Point mutations in a minibinder against ketosteroid isomerase

The target is a ketosteroid isomerase from Bacteroidota, possibly a single domain of the protein: MNHKAILEKANAAITEGDYEGFLSFCTEDTTWTFVGDRILRGKQAVREYMAATYLEPPKFMVENLIAEGEFVTAIGKINMKNEEGKMTAYSYCDVWRFRDGKMAELEAFVIGI

The starting design is a 67-residue helical minibinder: SLSPEEKAERFARLIAKFGENLLKRGPRRAVEELAEVFARKAEEEKGTALGEAYRLTAEALRRALRR

A model of the two together, with the target as the first chain:
């Protein structure tokens, strides 16, 4: 299965609220770096972040996918509820590095629109 | 709190720095395509703060590709 297809399935799991389904595509030591903000290390840190932050499942609107070697870059928009409960749109660029067919590292770049 | 211009510059700088590091690993074609994607998005959003962020990002990635 190519890395683009894996990422698409993983993002679909998040959008459906199936966060454990998403994590099944990740390595045990998966790392989420929100560039300029914070780093989440390991599945448990990611699980705790999603539980605390995703008031509703985020809606990914992927506009471009770029794959080469072990990397897949997704660019598009995300709709999600902010801390005040308001639906907010963001532009994003996610760079995933795969290892052994699993998502091992995320570098996420986010800007409000 | 950052102004829209400052947010755009920060976004571009962070992505460009990441692109420089990514180039050390060899996926040059992916960085080239990323710059092209941001250039197209900048034209689609021309005249907006988001379009400016995209434009600066494309420019910085292209500089990184030229070194």
């Amino acid at each position: 299965m190519n890395h683009k297809a894996i990422l698409e399935k993983a993002n679909a799991a998040i959008t459906e609220g199936d966060y454990e389904g998403f994590l099944s595509f990740c390595t045990e030591d998966t790392t989420w770096t929100f560039v300029g903000d914070r780093i989440l290390r390991g599945k448990q840190a990611v699980r705790e972040y999603m539980a605390a932050t995703y008031l509703e499942p985020p809606k990914f609107m992927v506009e471009n996918l770029i794959a080469e070697g072990e990397f897949v870059t997704a660019i598009g928009k995300i709709n999600m509820k902010n801390e005040e409960g308001k639906m907010t749109a963001y532009s994003y660029c996610d760079v995933w590095r795969f290892r052994d067919g699993k998502m091992a590292e995320l570098e996420a770049f986010v800007i409000g629109i | 709190s950052l102004s829209p211009e400052e947010k755009a510059e920060r976004f571009a700088r962070l992505i460009a720095k990441f692109g420089e590091n990514l180039l050390k690993r060899g996926p040059r074609r992916a960085v080239e395509e990323l710059a092209e994607v941001f250039a197209r998005k900048a034209e689609e959003e021309k005249g907006t703060a988001l379009g400016e962020a995209y434009r600066l990002t494309a420019e910085a990635l292209r500089r990184a590709l030229r070194r």

The site lies mostly on the target's beta strands. It offers a broad hydrophobic surface (Ile66, Phe71, Ile75, Cys93, Val95, Phe109 and Ile111, plus the loop residues Val35 and Ile113), along with polar groups such as Glu63, Asn64, Glu68, Ser91 and Arg97. The binder's first helix runs from target Ile111 past Phe109 to Phe71, its second lies over Ile66 and Ile75, and its third reaches Ser91 and Ile113. All structures and outcomes here are computed predictions, and nothing has been measured.

The first step mutates Phe11 to Tyr in the binder's first helix, where the phenyl ring rests on target Phe109, Val110 and Ile111. The variant ranks about level with the starting design, which remains the current lead. Tyrosine touches the same residues, so the ring probably does the work and the added hydroxyl matters little.

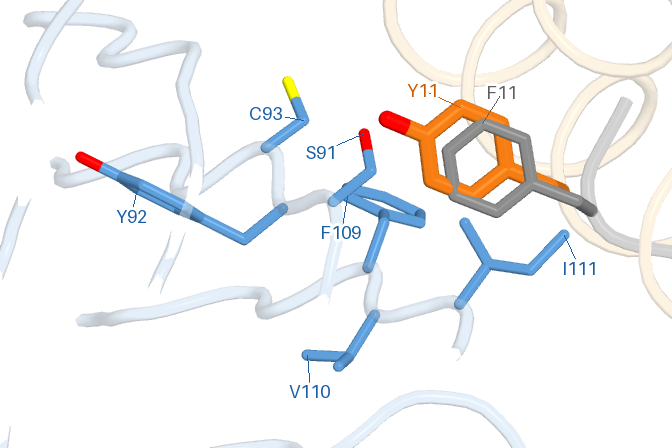
Binder Phe11 to Tyr near target Phe109, Val110 and Ile111, with the old side chain in gray, the new one in orange and target residues in blue. Here and below, any dashes link polar atoms that lie close in one sampled model; the text counts only contacts that most of the models share.

Further along that helix, binder Leu22 leans against target Phe71, and the second step changes Leu22 to Ala. This is a predicted loss, so leucine stays. The calculation cannot place the variant on the target with confidence, which leaves no new contacts to interpret. A likely explanation is that alanine's methyl group is too short to cover the aromatic ring.

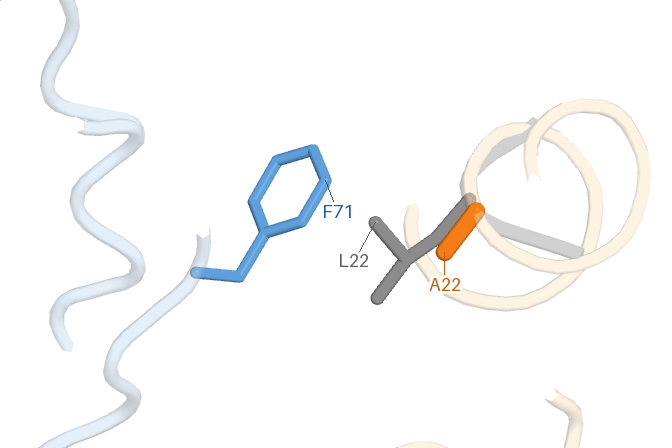
Binder Leu22 to Ala beside target Phe71, with the variant overlaid on the earlier design's pose.

In the binder's second helix, Leu34 sits against target Ile66 and Ile75. Mutating Leu34 to Tyr makes the design rank lower, and the change is dropped. No reliable binding mode emerges, but a large, rigid ring with a polar tip may be a poor fit between these aliphatic side chains.

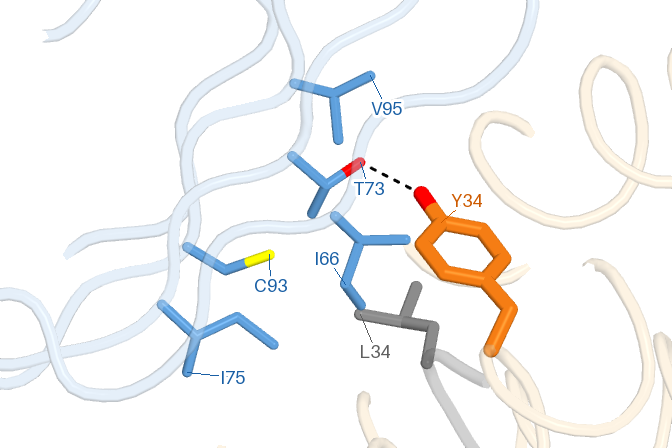
Binder Leu34 to Tyr among target Ile66, Thr73, Ile75, Cys93 and Val95.

The fourth step takes Pro27 to Asn in the loop joining the binder's first two helices, where proline contacts target Glu68 and Phe71. The calculation disfavors it, and the starting design is still the current lead. The variant's placement is uncertain, so the reason is a guess: a polar amide may be a poor substitute for nonpolar surface next to Phe71.

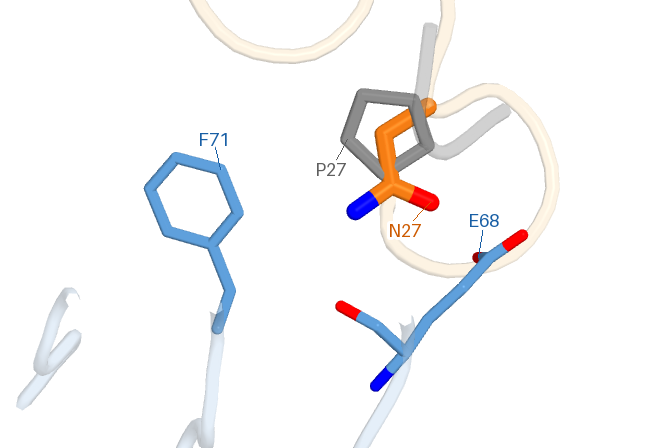
Binder Pro27 to Asn, superimposed on the earlier design's pose, with target Glu68 and Phe71.

Next comes Leu14 to Asp in the binder's first helix, replacing a side chain that lies against target Val35 and Phe109. The variant ranks far higher and becomes the current lead, so Asp14 is carried forward. Aspartate touches the same residues and makes no new hydrogen bond or salt bridge to the target, so the contacts do not explain the gain. Putting a charge beside hydrophobic groups is usually costly. The carboxylate might interact favorably with the binder's own nearby Arg10 or Lys17, but that is speculation.

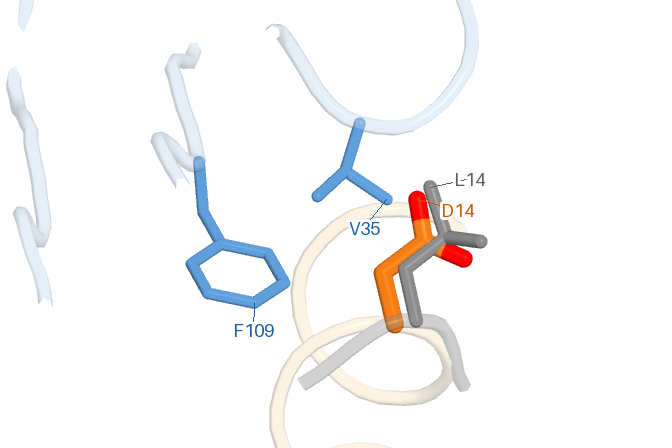
Binder Leu14 to Asp next to target Val35 and Phe109.

One helical turn away, binder Phe18 contacts target Val95, Glu107 and Phe109. With Phe18 to Tyr, the ranking is essentially unchanged, and the current lead keeps phenylalanine. Tyrosine holds the same contacts, which suggests that this spot, like position 11, has room for a hydroxyl but little use for one.

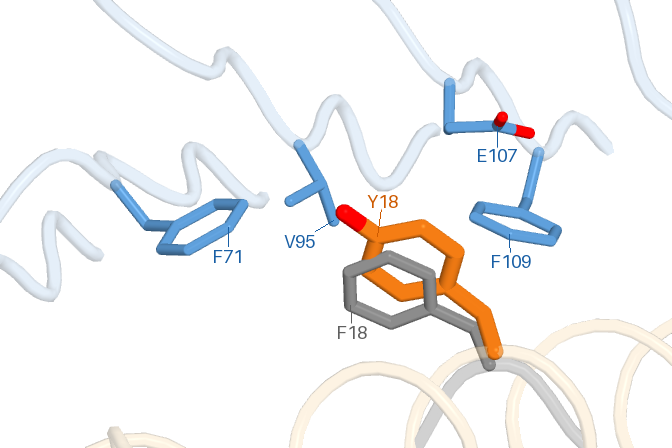
Binder Phe18 to Tyr with target Phe71, Val95, Glu107 and Phe109.

The seventh step mutates the same binder residue, Phe18 to Val, exchanging the ring over target Val95, Glu107 and Phe109 for a small branched group. The result is a large predicted loss, and it is not kept. Valine still reaches those residues, although binder Phe11 loses its contact with target Val110. Since phenylalanine and tyrosine fare alike, aromatic bulk probably fills this space and helps seat the helix. Touching the same neighbors need not mean covering them equally well.

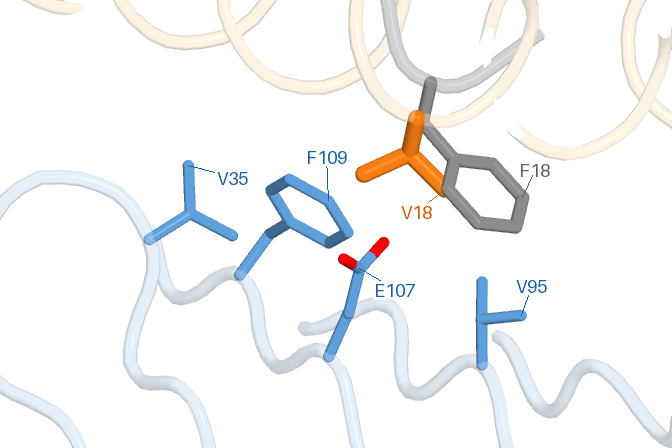
Binder Phe18 to Val with target Val35, Val95, Glu107 and Phe109.

Binder Glu45, toward the end of the second helix, only grazes target Lys77. The Glu45 to Tyr variant ranks far worse than the current lead and is set aside. It has no dependable docked structure, and so slight an original contact does not account for the size of the drop. Glutamate may supply a longer-range attraction to the lysine, or it may help stabilize the binder's own fold.

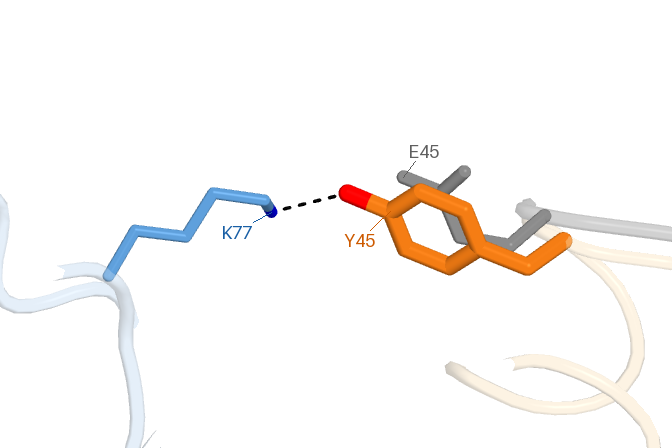
Binder Glu45 to Tyr near target Lys77.

The ninth step returns to the binder leucine that meets target Ile66 and Ile75, changing Leu34 to Arg. This is strongly disfavored by the calculation, and the current lead stands. The complex is too uncertain to read contacts from. Presumably a charged guanidinium group is expensive to bury among isoleucines, and together with tyrosine this argues against large side chains with polar ends here.

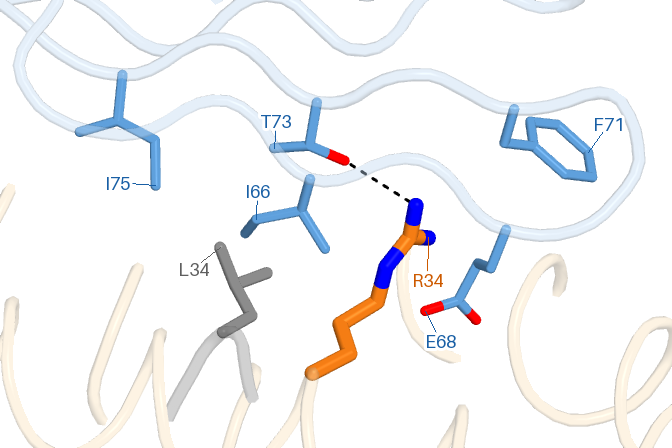
Binder Leu34 to Arg with target Ile66, Glu68, Phe71, Thr73 and Ile75.

The tenth step is Leu34 to Met, again at the binder position facing target Ile66 and Ile75. The design ranks better and becomes the current lead, now carrying Asp14 and Met34. Methionine keeps the contact with Ile66 and touches target Thr73 in place of Ile75. Elsewhere, binder Ala49 comes against target Ile113, while binder Lys41 loses its hydrogen bond to target Asn64. A flexible, unbranched, nonpolar chain may follow this surface more closely than leucine does, without the polarity or bulk of tyrosine and arginine.

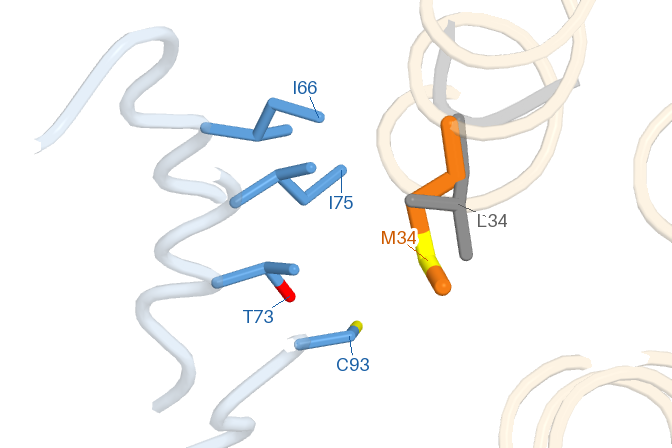
Binder Leu34 to Met among target Ile66, Thr73, Ile75 and Cys93.

Also in the second helix, binder Arg40 makes only glancing contact with target Asn64. Changing Arg40 to Gln brings neither a predicted gain nor a loss, so arginine is retained. Glutamine has no consistent contact with the target, though the hydrogen bond from binder Lys41 to Asn64 returns. Position 40 looks peripheral, and that hydrogen bond does not appear to decide the ranking.

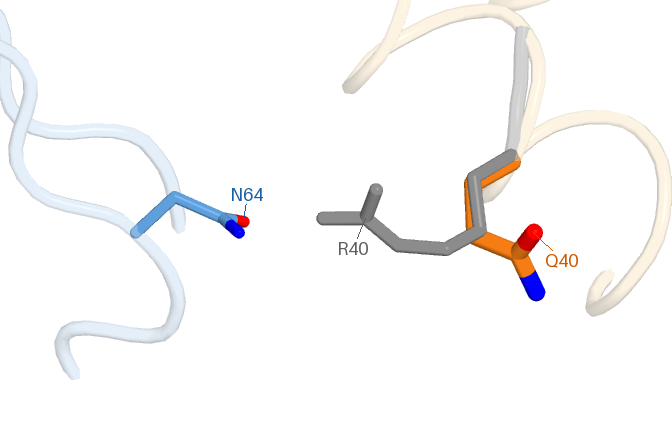
Binder Arg40 to Gln beside target Asn64.

Back in the binder's loop, the twelfth step mutates Pro27 to Val, where proline lies against target Glu68 and Phe71. The variant is superior by the score, and Val27 joins Asp14 and Met34 in the current lead. Valine has the same neighbors, and the contact between binder Ala49 and target Ile113 disappears, so the contacts offer no clear explanation. Valine may preserve the nonpolar surface that asparagine lacks while freeing the backbone from proline's constraint.

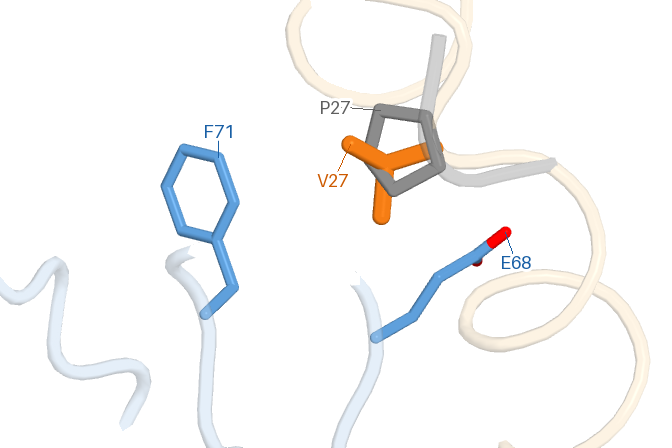
Binder Pro27 to Val with target Glu68 and Phe71.

The next mutation is Arg29 to Leu, near the start of the binder's second helix. In the current lead, this arginine hydrogen bonds to the backbone of target Ala67, rests against target Glu68 and also bonds to Glu68 through its own backbone. The two designs rank about equally, and Arg29 stays. Leucine gives up the Ala67 bond but keeps both kinds of contact with Glu68. The backbone interaction, which survives the swap, plausibly matters more than the identity of the side chain.

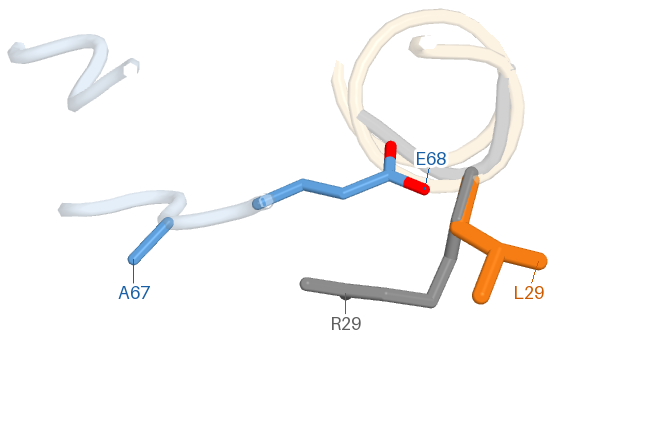
Binder Arg29 to Leu near target Ala67 and Glu68.

Early in the first helix, binder Lys7 lies across target Ile111. The calculation is indifferent to Lys7 to Arg, which leaves the current lead as it is. Arginine only brushes Ile111, so this contact at the edge of the interface seems to tolerate loosening, at least when the positive charge is conserved.

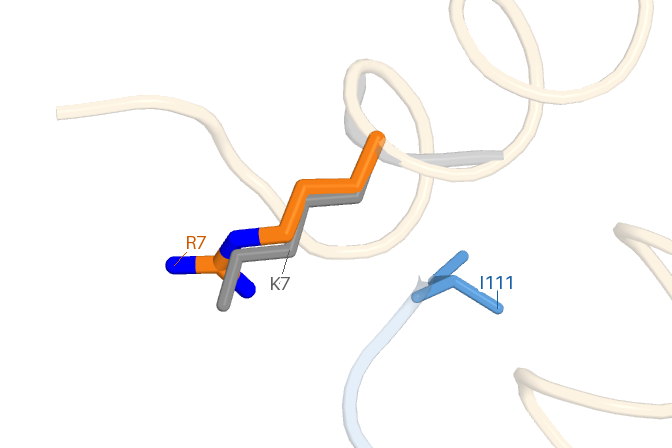
Binder Lys7 to Arg next to target Ile111.

The fifteenth step changes Arg25 to Asn at the other end of that binder helix, where arginine touches target Phe71 and sits close to the similarly charged target Arg97. The ranking hardly moves, and the mutation is not adopted. Asparagine keeps the Phe71 contact and forms a hydrogen bond to Arg97. Trading a repulsion for a hydrogen bond sounds useful, but water may screen the charges and compete for the bond, leaving little net difference.

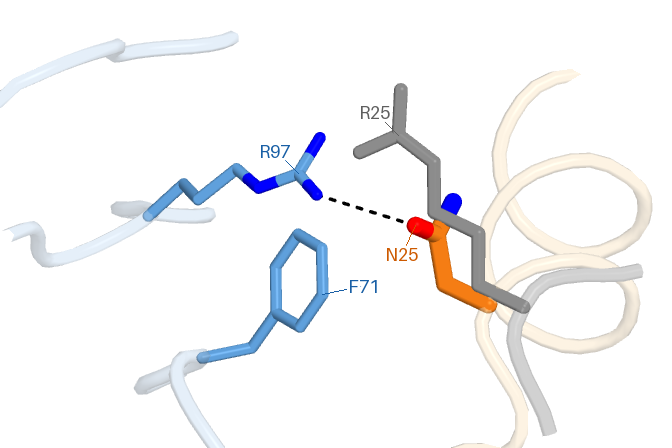
Binder Arg25 to Asn with target Phe71 and Arg97.

In the third helix, binder Tyr54 both touches target Ser91 and hydrogen bonds to it. Tyr54 to Ile is inferior by the score, so tyrosine remains. Isoleucine makes no lasting contact with the target, and binder Lys7 also comes off target Ile111. The shorter side chain probably cannot span the gap, although this mutation does not separate the value of the ring from that of its hydroxyl.

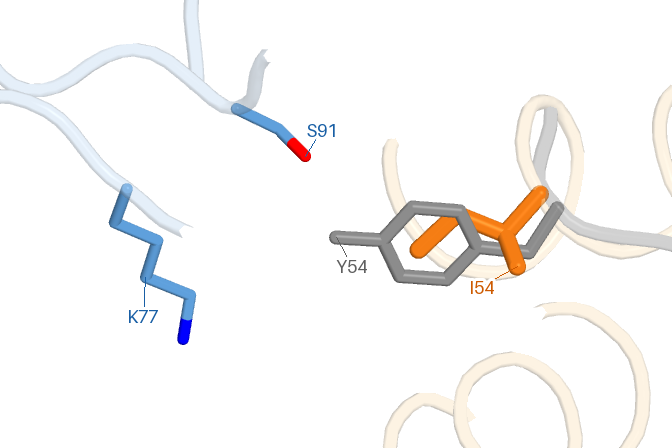
Binder Tyr54 to Ile near target Lys77 and Ser91.

The best design overall combines Leu14 to Asp, Pro27 to Val and Leu34 to Met. It ranks far higher than the starting design, and its interface is predicted with confidence. Its sequence is: SLSPEEKAERFARDIAKFGENLLKRGVRRAVEEMAEVFARKAEEEKGTALGEAYRLTAEALRRALRR

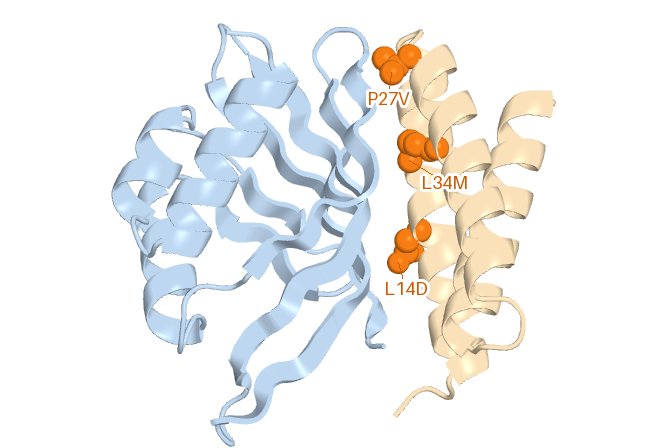
The whole final complex, with the target in pale blue, the binder in pale orange and the mutated side chains Asp14, Val27 and Met34 as orange spheres.

For this target, the predictions favor a binder that covers the hydrophobic face of the strands with well-fitted side chains. On the first helix, that means aromatic rings at binder positions 11 and 18 around target Phe109, with phenylalanine and tyrosine about equivalent, and a leucine-sized group at 22 against target Phe71. Aspartate is strongly preferred to leucine at 14, for reasons the contacts do not reveal. Position 27 does best with a compact nonpolar residue such as valine, position 34 with flexible methionine against target Ile66 and Thr73, and position 54 with a tyrosine that reaches target Ser91.

The modelled interface also includes backbone hydrogen bonds from binder residues 28 to 30 to target Glu68, packing by binder Ile15, Glu33, Val37, Phe38 and Leu50, and a salt bridge from binder Lys41 to target Glu63, though no step tests these directly. Binder positions 7, 25, 29 and 40 each accept the one alternative tried. The calculation disfavors shrinking the side chains at 18, 22 or 54, putting asparagine at 27, placing bulky polar or charged groups at 34, and replacing Glu45 with tyrosine, even though that glutamate scarcely meets the target.